# Antibody contacts on a GIY-YIG nuclease family protein

The target is a GIY-YIG nuclease family protein from Enterobacteriaceae, possibly one domain of it. The binding site brings together its N-terminal loop, parts of its helices and several strands, including the C-terminal one.

Target sequence: IMNIKMEQFIYITKIRHIATGNTFIKLGYTNDMVRRCNELINHNTQFEFEDWQLYKQYNKNTGYRAIETKIHKQNRDYCANLTKEVMPDGNTECYPAHYENWFIAELSRYNFDRIF

Starting antibody Fv: VH: QVQLVQSGAEVKKPGSSVKVSCKASGGSFDDSIFSWVRQAPGQGLEYLGWILHELGFKKYNEKFKGRVTITADKSTSTAYMELSSLRSEDTAVYYCARQDILDEPSSGLAYWGQGTMVTVSS VL: DVVMTQSPLSLPVTLGQPASISCRSSQSVRFSPTLNYLYWFQQRPGQSPRRLIYKASNRASGVPDRFSGSGSGTDFTLKISRVEAEDVGVYYCMQNMFPPYTFGQGTKLEIK

A model of the two together, with the target as the first chain:
């Protein structure tokens, strides 16, 4: 039996910079969602993380990191360019919040389905 | 095999709170979303919110903001919904429903509890 | 909130005849060209709801093949090819594309 700790996911989460109220989305990859959620929250104390979305391909649990990397490469010009001082973990994988639907569409083109 | 057994019917006074339990058996508690849906007498279905306990994810219907709290206890395989500041219009059958997120993505409310009647009257 | 509108609200059907229930959403619930986050539930008298169809057209395990779902975007249909006595109840569509997830008002199917 598979469980959430052993599956690969691509995720989108809404992040809000606490001091300014500015909002972004982060798109990422993990093979351990429990660990990754904890890392992101614990390392990025200037942000609140909310509205998590998990994505998987049907009957496929490989190659997700390569797809995530390609999406970021193809969309580098839209990056929010958060600094490591502001967001130590994952700063280069964030976008202004209004691009959320664009990245959801990118995932659907790669045959990802939203889990919930 | 998958079963959801809810706590018994409750009669409450306006202004009080109610906490309904939903004990799950079968499947993986950690890989499940537990949702709460209510149905007023003779009425349709209304979604309250959900929890994915393993990741700490929750979402509430904004209509109930501040009045509804959804929690879970892995050690007893039980999900809970608490509704505060009860009004007579909160009289309804409250259902829990379950989705195992690894079986079929976005498969919806796959398994339902038997319902818990909550009556709010003075 | 996305409004889900069902028609008809009352559906008397002769045993053995087909039945069709329409559900329309106020916003598109289409996730991708092939995926729509639209669901159908059956609630028999005195019972909890039971999932029939998920993602517009996928029949849930244990649901007879006389039930089928179709549609995309904003317009969806549940069909029963030959109504049986056990099909009496209220049918609900639901969307989970946009929070809060919302249900249609229900269609009461009864044998005439």
């Amino acid at each position: 039996i598979m469980n959430i700790k052993m599956e690969q996911f691509i995720y989108i989460t809404k992040i809000r910079h606490i001091a300014t109220g500015n909002t972004f989305i982060k798109l990422g990859y993990t093979n351990d969602m429990v660990r990754r959620c904890n890392e992101l929250i614990n390392h990025n104390t200037q942000f609140e993380f909310e509205d998590w979305q998990l994505y998987k391909q049907y009957n496929k649990n490989t190659g997700y990191r390569a797809i995530e990397t390609k999406i970021h490469k193809q969309n580098r010009d839209y990056c929010a360019n958060l600094t490591k001082e502001v967001m130590p973990d994952g700063n280069t994988e964030c976008y202004p919040a209004h691009y959320e639907n664009w990245f959801i569409a990118e995932l659907s083109r790669y045959n990802f389905d939203r889990i919930f | 095999q998958v079963q959801l057994v809810q706590s018994g019917a409750e009669v409450k006074k306006p202004g009080s709170s109610v906490k309904v339990s939903c004990k799950a058996s079968g499947g993986s508690f950690d890989d499940s979303i537990f949702s709460w849906v209510r149905q007023a007498p003779g009425q349709g279905l209304e979604y309250l919110g959900w929890i994915l306990h393993e990741l700490g994810f929750k979402k509430y219907n904004e209509k109930f903001k501040g009045r509804v709290t959804i929690t879970a206890d892995k050690s007893t395989s039980t999900a809970y919904m608490e509704l505060s500041s009860l009004r007579s219009e909160d009289t309804a059958v409250y259902y829990c429903a379950r989705q195992d997120i690894l079986d079929e993505p976005s498969s919806g409310l796959a398994y339902w509890g038997q319902g818990t009647m909550v009556t709010v009257s003075s | 909130d996305v409004v889900m509108t069902q028609s008809p609200l009352s559906l008397p059907v002769t045993l053995g005849q087909p039945a069709s229930i329409s559900c329309r959403s106020s916003q598109s619930v289409r996730f991708s060209p092939t995926l729509n986050y639209l669901y159908w539930f059956q609630q028999r008298p005195g019972q909890s709801p039971r999932r029939l169809i998920y993602k517009a057209s996928n029949r849930a395990s244990g649901v007879p093949d006389r039930f089928s779902g179709s549609g995309s975007g904003t317009d969806f249909t549940l069909k029963i090819s030959r109504v049986e006595a056990e099909d009496v109840g209220v049918y609900y569509c639901m969307q989970n594309m946009f929070p809060p997830y919302t249900f249609g008002q229900g269609t009461k199917l009864e044998i005439k």

All structures and outcomes here are computational estimates, and none has been measured. Numbering is sequential along each chain, and antibody residues are marked heavy or light. Each mutant is compared with the parent sequence, meaning the best design so far.

## The heavy loops and light CDR1

What does heavy I101V do?

Result: The mutant ranks about the same, so the parent sequence stays. Heavy Ile101 lies against target Ile4 and Ile115, while valine, one carbon smaller, keeps only Ile115. The contact with target Ile4 appears to add little.

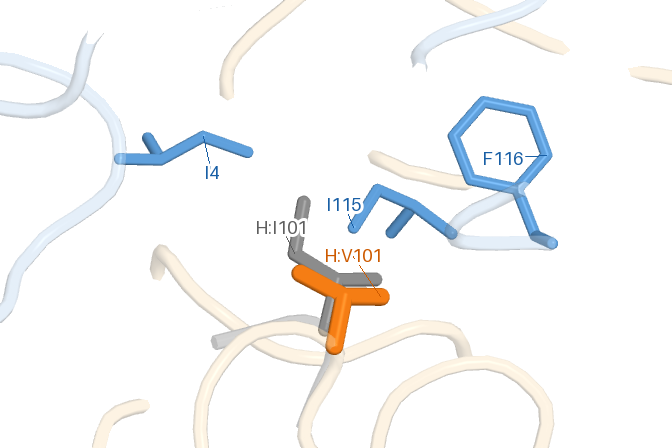
Heavy I101V with target Ile4, Ile115 and Phe116, showing the old side chain in gray, the new one in orange and target residues in blue. Each close-up shows one of several predicted models, with close polar atoms joined by dashes; only those that persist from model to model count as bonds in the text.

How does heavy I33L + F57L fare?

Result: The ranking hardly moves, and neither replacement is kept. Heavy Leu33 meets target Phe116 as isoleucine does. Heavy Phe57 sits against target Cys37, Trp52, Leu54 and Phe116, of which leucine retains Trp52 and Leu54. New contacts elsewhere, such as heavy Leu55 with target Phe9, may offset the loss.

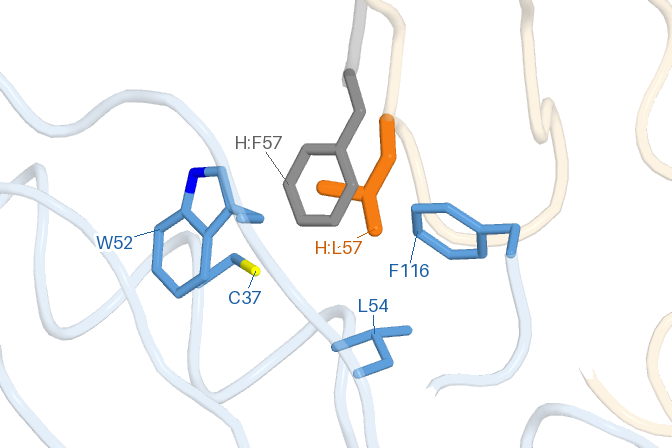
Heavy F57L with target Cys37, Trp52, Leu54 and Phe116.

What comes of heavy S106D + light F31Y?

Result: The pair ranks worse and is dropped. Heavy Ser106 hydrogen-bonds to the backbone of target Arg114 and Ile115; aspartate trades those bonds for packing and a salt bridge with Arg114. Light Tyr31 keeps phenylalanine's contacts with target Tyr55, Ile104 and Ser108, but shifts from Arg114 to Asp113 and bonds to the Phe112 backbone. The lost backbone bonds may outweigh the gains, though neither replacement is tested alone.

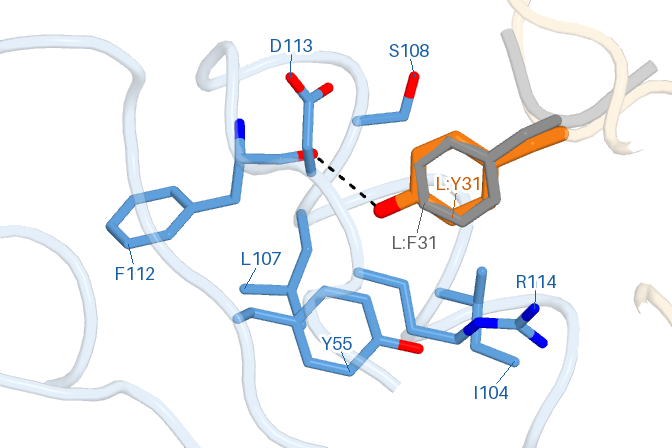
Light F31Y with target Tyr55, Ile104, Ser108, Phe112, Asp113 and Arg114.

Where does heavy L55W + light S32Y rank?

Result: It is about level with the parent sequence, which stays. Compared with leucine, heavy Trp55 keeps target Met33 and Val34, loses Ile4 and adds Phe9 and Leu54. Light Ser32 only grazes target Ser108, whereas tyrosine bonds to it through its own backbone and touches Arg109. These gains may be cancelled by the loss of heavy Asp31's bond to target Ile4 and heavy Glu54's salt bridge with target Lys5.

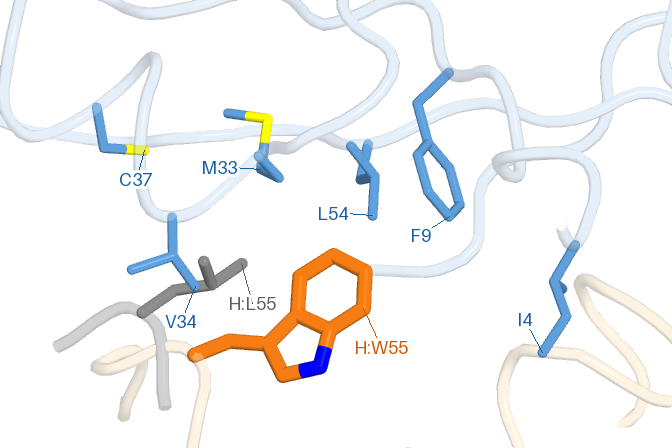
Heavy L55W with target Ile4, Phe9, Met33, Val34 and Leu54.

What happens with heavy F57Y?

Result: The replacement is computed to be unfavorable and is not kept. The ring still meets target Trp52 and Phe116 but loses Cys37 and Leu54. Heavy Gln99 and Ser106 each also lose a bond to the target Ile115 backbone. The added hydroxyl probably fits poorly in this largely nonpolar patch.

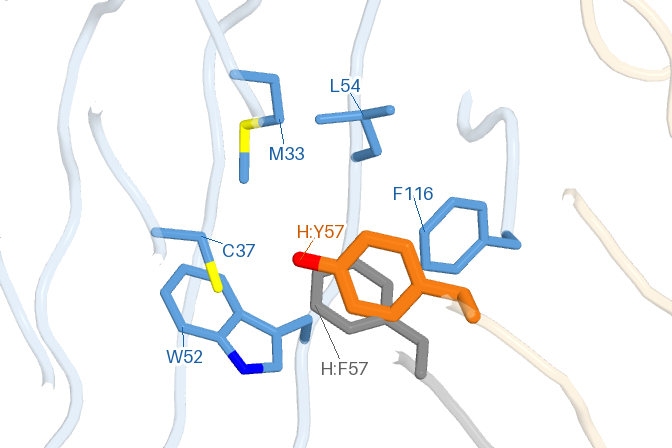
Heavy F57Y with target Met33, Cys37, Trp52, Leu54 and Phe116.

How does light Y37I compare?

Result: It ranks worse, so tyrosine stays. Light Tyr37 rests against target Arg114 and hydrogen-bonds to both its backbone and Asp113. Isoleucine makes no lasting contact, presumably because it has neither the reach nor the hydroxyl.

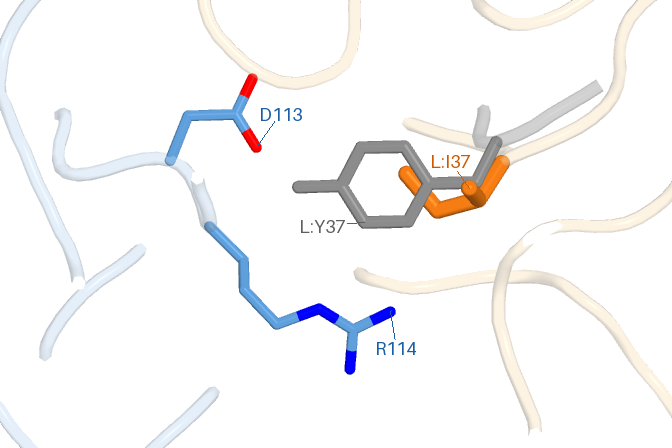
Light Y37I with target Asp113 and Arg114.

What is the effect of heavy F57K?

Result: This mutant ranks far worse and is discarded. Its binding arrangement cannot be modelled reliably, so the lysine's contacts are unknown. A likely cause is the cost of putting a charge where phenylalanine covers target Cys37, Trp52, Leu54 and Phe116.

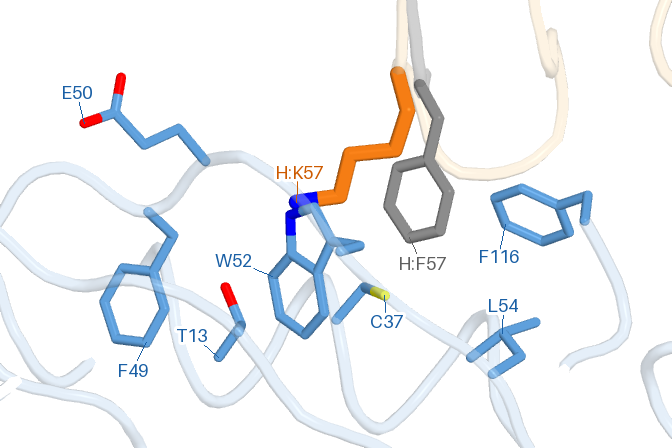
Heavy F57K, overlaid on the parent sequence's pose, with target Cys37, Glu50, Trp52, Leu54 and Phe116.

## The rim and its surroundings

What does heavy D103I do?

Result: The mutant ranks better and becomes the parent sequence. Heavy Asp103 has no stable partner, and isoleucine only brushes target Met2. Elsewhere, heavy Ile101 gains target Phe116, while light Tyr37 and Lys55 lose their polar contacts with target Asp113. Removing an unpaired charge may help, but these mixed changes do not clearly explain the gain.

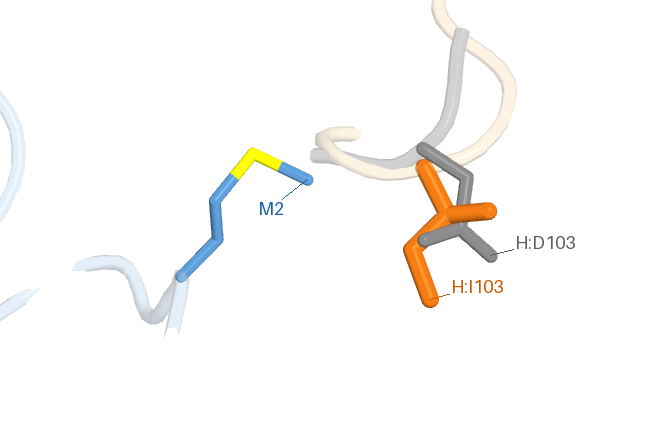
Heavy D103I with target Met2.

How does light A60T fare?

Result: The replacement is computed to be neutral and is not adopted. Neither alanine nor threonine makes a persistent target contact from this light CDR2 position, which probably explains the indifference.

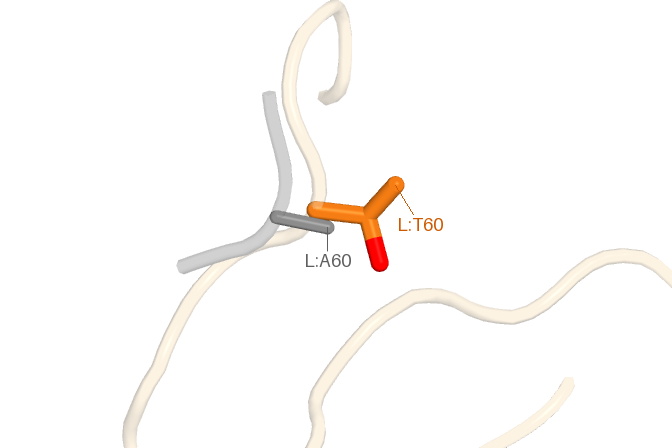
Light A60T, with no target residue near enough to draw.

## Around the target's two termini

What comes of heavy F57L + L102W?

Result: The pair ranks far worse and is dropped. Heavy Leu57 again keeps only target Trp52 and Leu54. Heavy Leu102 fits against target Met2, Asn3, Ile4, Glu7 and Phe9; tryptophan loses Asn3 and Phe9 and adds Lys56. Heavy Asp31 also loses its hold on the target's N-terminal loop. Since heavy F57L is tolerated in an earlier pair, the bulky tryptophan is a plausible cause, but its effect is not isolated.

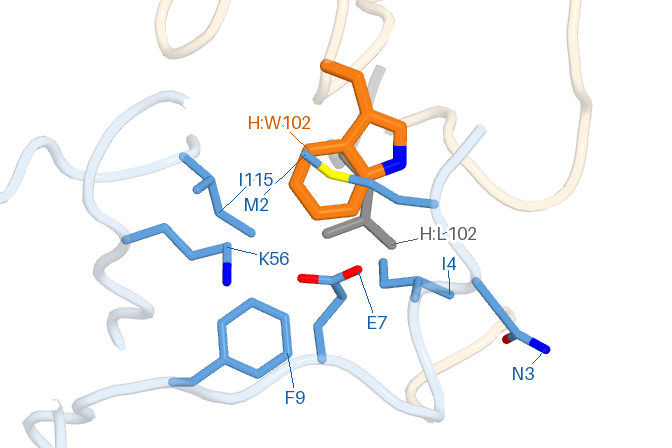
Heavy L102W with target Met2, Asn3, Ile4, Glu7, Phe9 and Lys56.

Where does light Y37N rank?

Result: It ranks worse, and tyrosine is retained. In this parent sequence, light Tyr37 lies against target Arg114 and bonds to its backbone, while asparagine does neither. As isoleucine also ranks worse, the position seems to need tyrosine's reach, with polarity alone being insufficient.

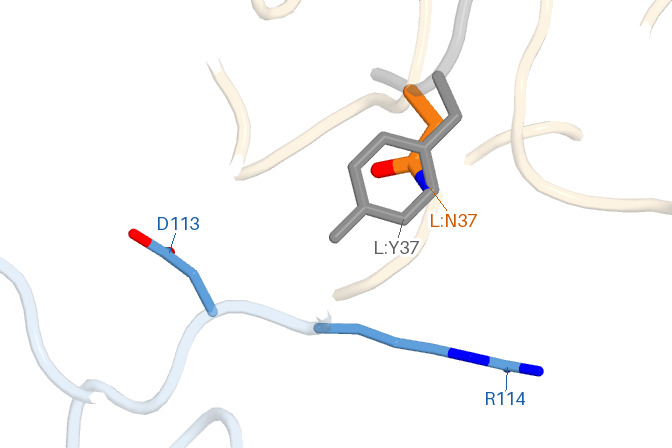
Light Y37N with target Asp113 and Arg114.

What happens with heavy P105E?

Result: The replacement is computed to be favorable and joins heavy D103I in the parent sequence. Proline touches target Ile115, whereas glutamate has no settled contact. Nearby, heavy Ile101 gains a backbone hydrogen bond to target Tyr58, heavy Glu104 meets that same tyrosine, and heavy Leu102 reaches target Lys56. Some packing with target Leu54 and Phe116 is lost. Removing proline's rigid ring may let heavy CDR3 settle differently.

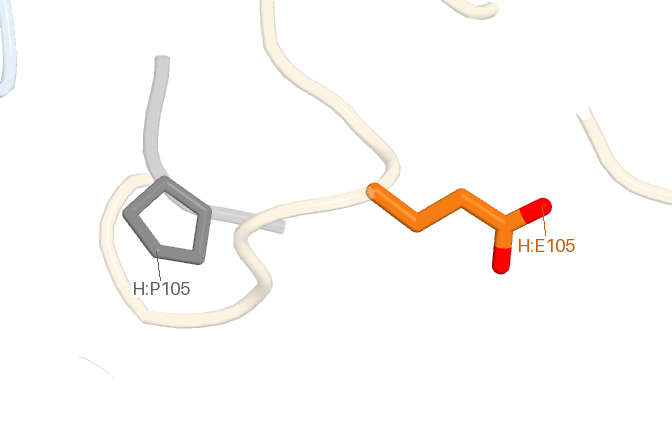
Heavy P105E, with the earlier binder overlaid on the new pose and no target residue near enough to draw.

## Heavy CDR2, light CDR3 and neighboring loops

How does heavy F57W compare?

Result: It ranks about the same, so phenylalanine stays. Tryptophan keeps target Cys37, Trp52 and Phe116 and adds Met33 and Leu54, while light Tyr101 loses a bond to the target Phe116 backbone. The patch appears to accept a larger hydrophobic ring without rewarding it.

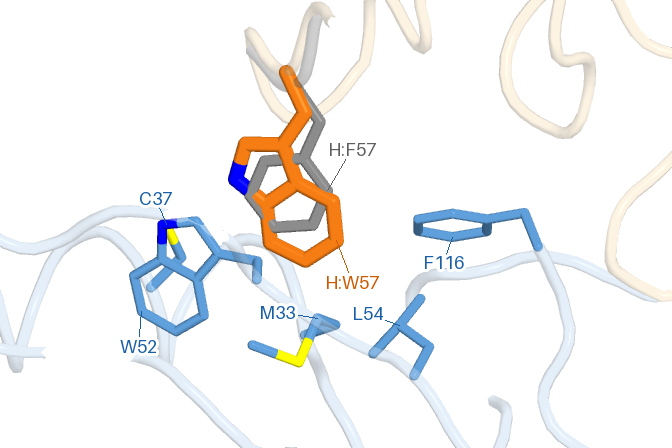
Heavy F57W with target Met33, Cys37, Trp52, Leu54 and Phe116.

What is the effect of light F98L?

Result: The ranking is essentially unchanged, and the replacement is left out. Both side chains only skim target Arg114, suggesting that the aromatic ring contributes little to the interface here.

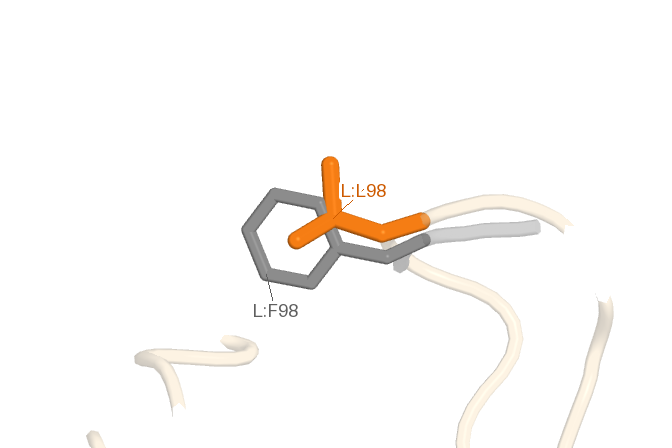
Light F98L, with no target residue near enough to draw.

How does heavy E54I + light N96T fare?

Result: The pair ranks better, and both replacements enter the parent sequence. By this stage heavy Glu54 touches target Val34 but lacks its original salt bridge. Isoleucine contacts both target Val34 and Ile4, a plausible nonpolar match, and heavy Leu52 regains target Phe116. Light Thr96 loses the backbone bond that asparagine makes to target Arg114, leaving a faint contact. Better hydrophobic packing may explain the gain, but neither replacement can be credited separately.

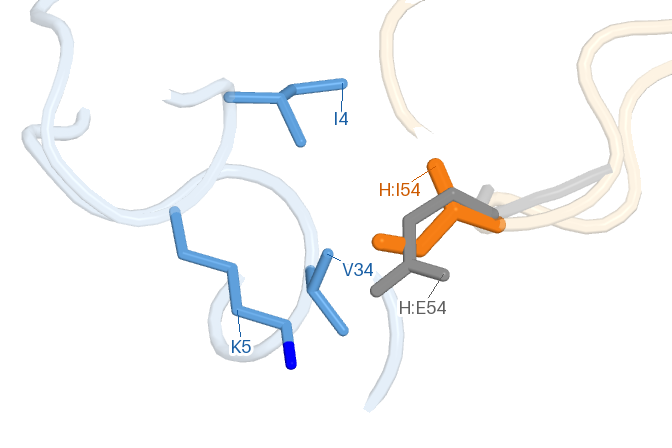
Heavy E54I with target Ile4, Lys5 and Val34.

What comes of heavy D31N + I101V?

Result: The pair is computed to be neutral and is not kept. Heavy Asn31 preserves the bond to the target Ile4 backbone and exchanges packing against Asn3 for a bond to the Met2 backbone. Heavy Val101 matches isoleucine's contacts with target Ile4, Ile115 and Tyr58. Although heavy Leu55 loses target Ile4, the similar side chains seem to do much the same work.

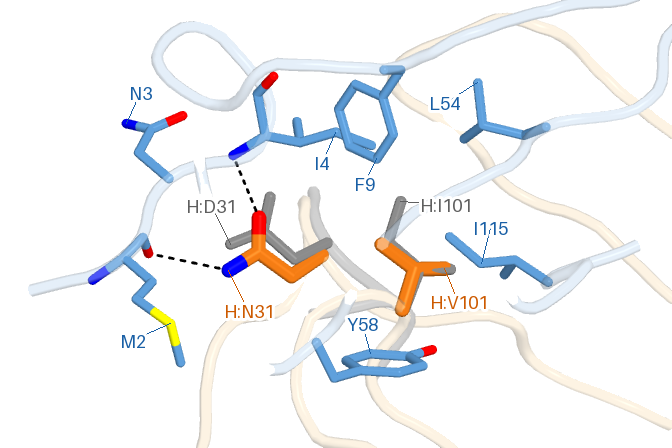
Heavy D31N + I101V with target Met2, Asn3, Ile4, Tyr58 and Ile115.

## The whole interface

The best design carries heavy E54I + D103I + P105E and light N96T. It ranks far better than the starting antibody, and its interface is predicted with confidence.

Final sequence: VH: QVQLVQSGAEVKKPGSSVKVSCKASGGSFDDSIFSWVRQAPGQGLEYLGWILHILGFKKYNEKFKGRVTITADKSTSTAYMELSSLRSEDTAVYYCARQDILIEESSGLAYWGQGTMVTVSS VL: DVVMTQSPLSLPVTLGQPASISCRSSQSVRFSPTLNYLYWFQQRPGQSPRRLIYKASNRASGVPDRFSGSGSGTDFTLKISRVEAEDVGVYYCMQTMFPPYTFGQGTKLEIK

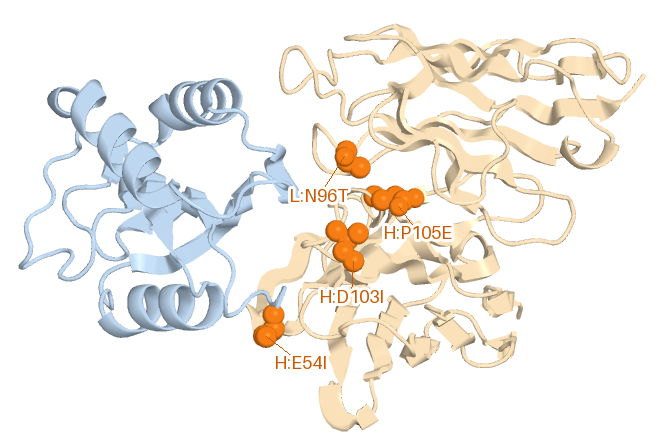
The final complex, with the target in pale blue, the binder in pale orange and side chains that differ from the start as orange spheres.

The predictions favor a hydrophobic heavy CDR2. Heavy Trp50 and Leu52 cover target Phe116, while heavy Ile54 and Leu55 meet the patch around target Ile4 and Val34. Heavy position 57, facing target Cys37, Trp52 and Phe116, suits phenylalanine or tryptophan. In heavy CDR3, aliphatic side chains fit at 101, against target Ile4 and Ile115, and at 102, against the target's N-terminal segment. Isoleucine at heavy 103 and glutamate at heavy 105 are also favored, perhaps through their influence on the loop.

On the light chain, the favored design keeps Phe31 against target Tyr55, Ile104, Ser108 and Arg114, and light Tyr37 bonded to target Asp113 and the Arg114 backbone. Other polar contacts surround the packing: heavy Asp31 bonds to the target Ile4 backbone, and salt bridges join heavy Lys59 to target Asp51 and light Lys55 to target Asp113.

The predictions argue against tyrosine and especially lysine at heavy 57, and against shorter side chains at light 37. They also disfavor the combinations heavy S106D + light F31Y and heavy F57L + L102W. Overall, they favor nonpolar side chains that fit the target's hydrophobic patches and a tyrosine that reaches its C-terminal strand, with no evident reward for extra bulk alone.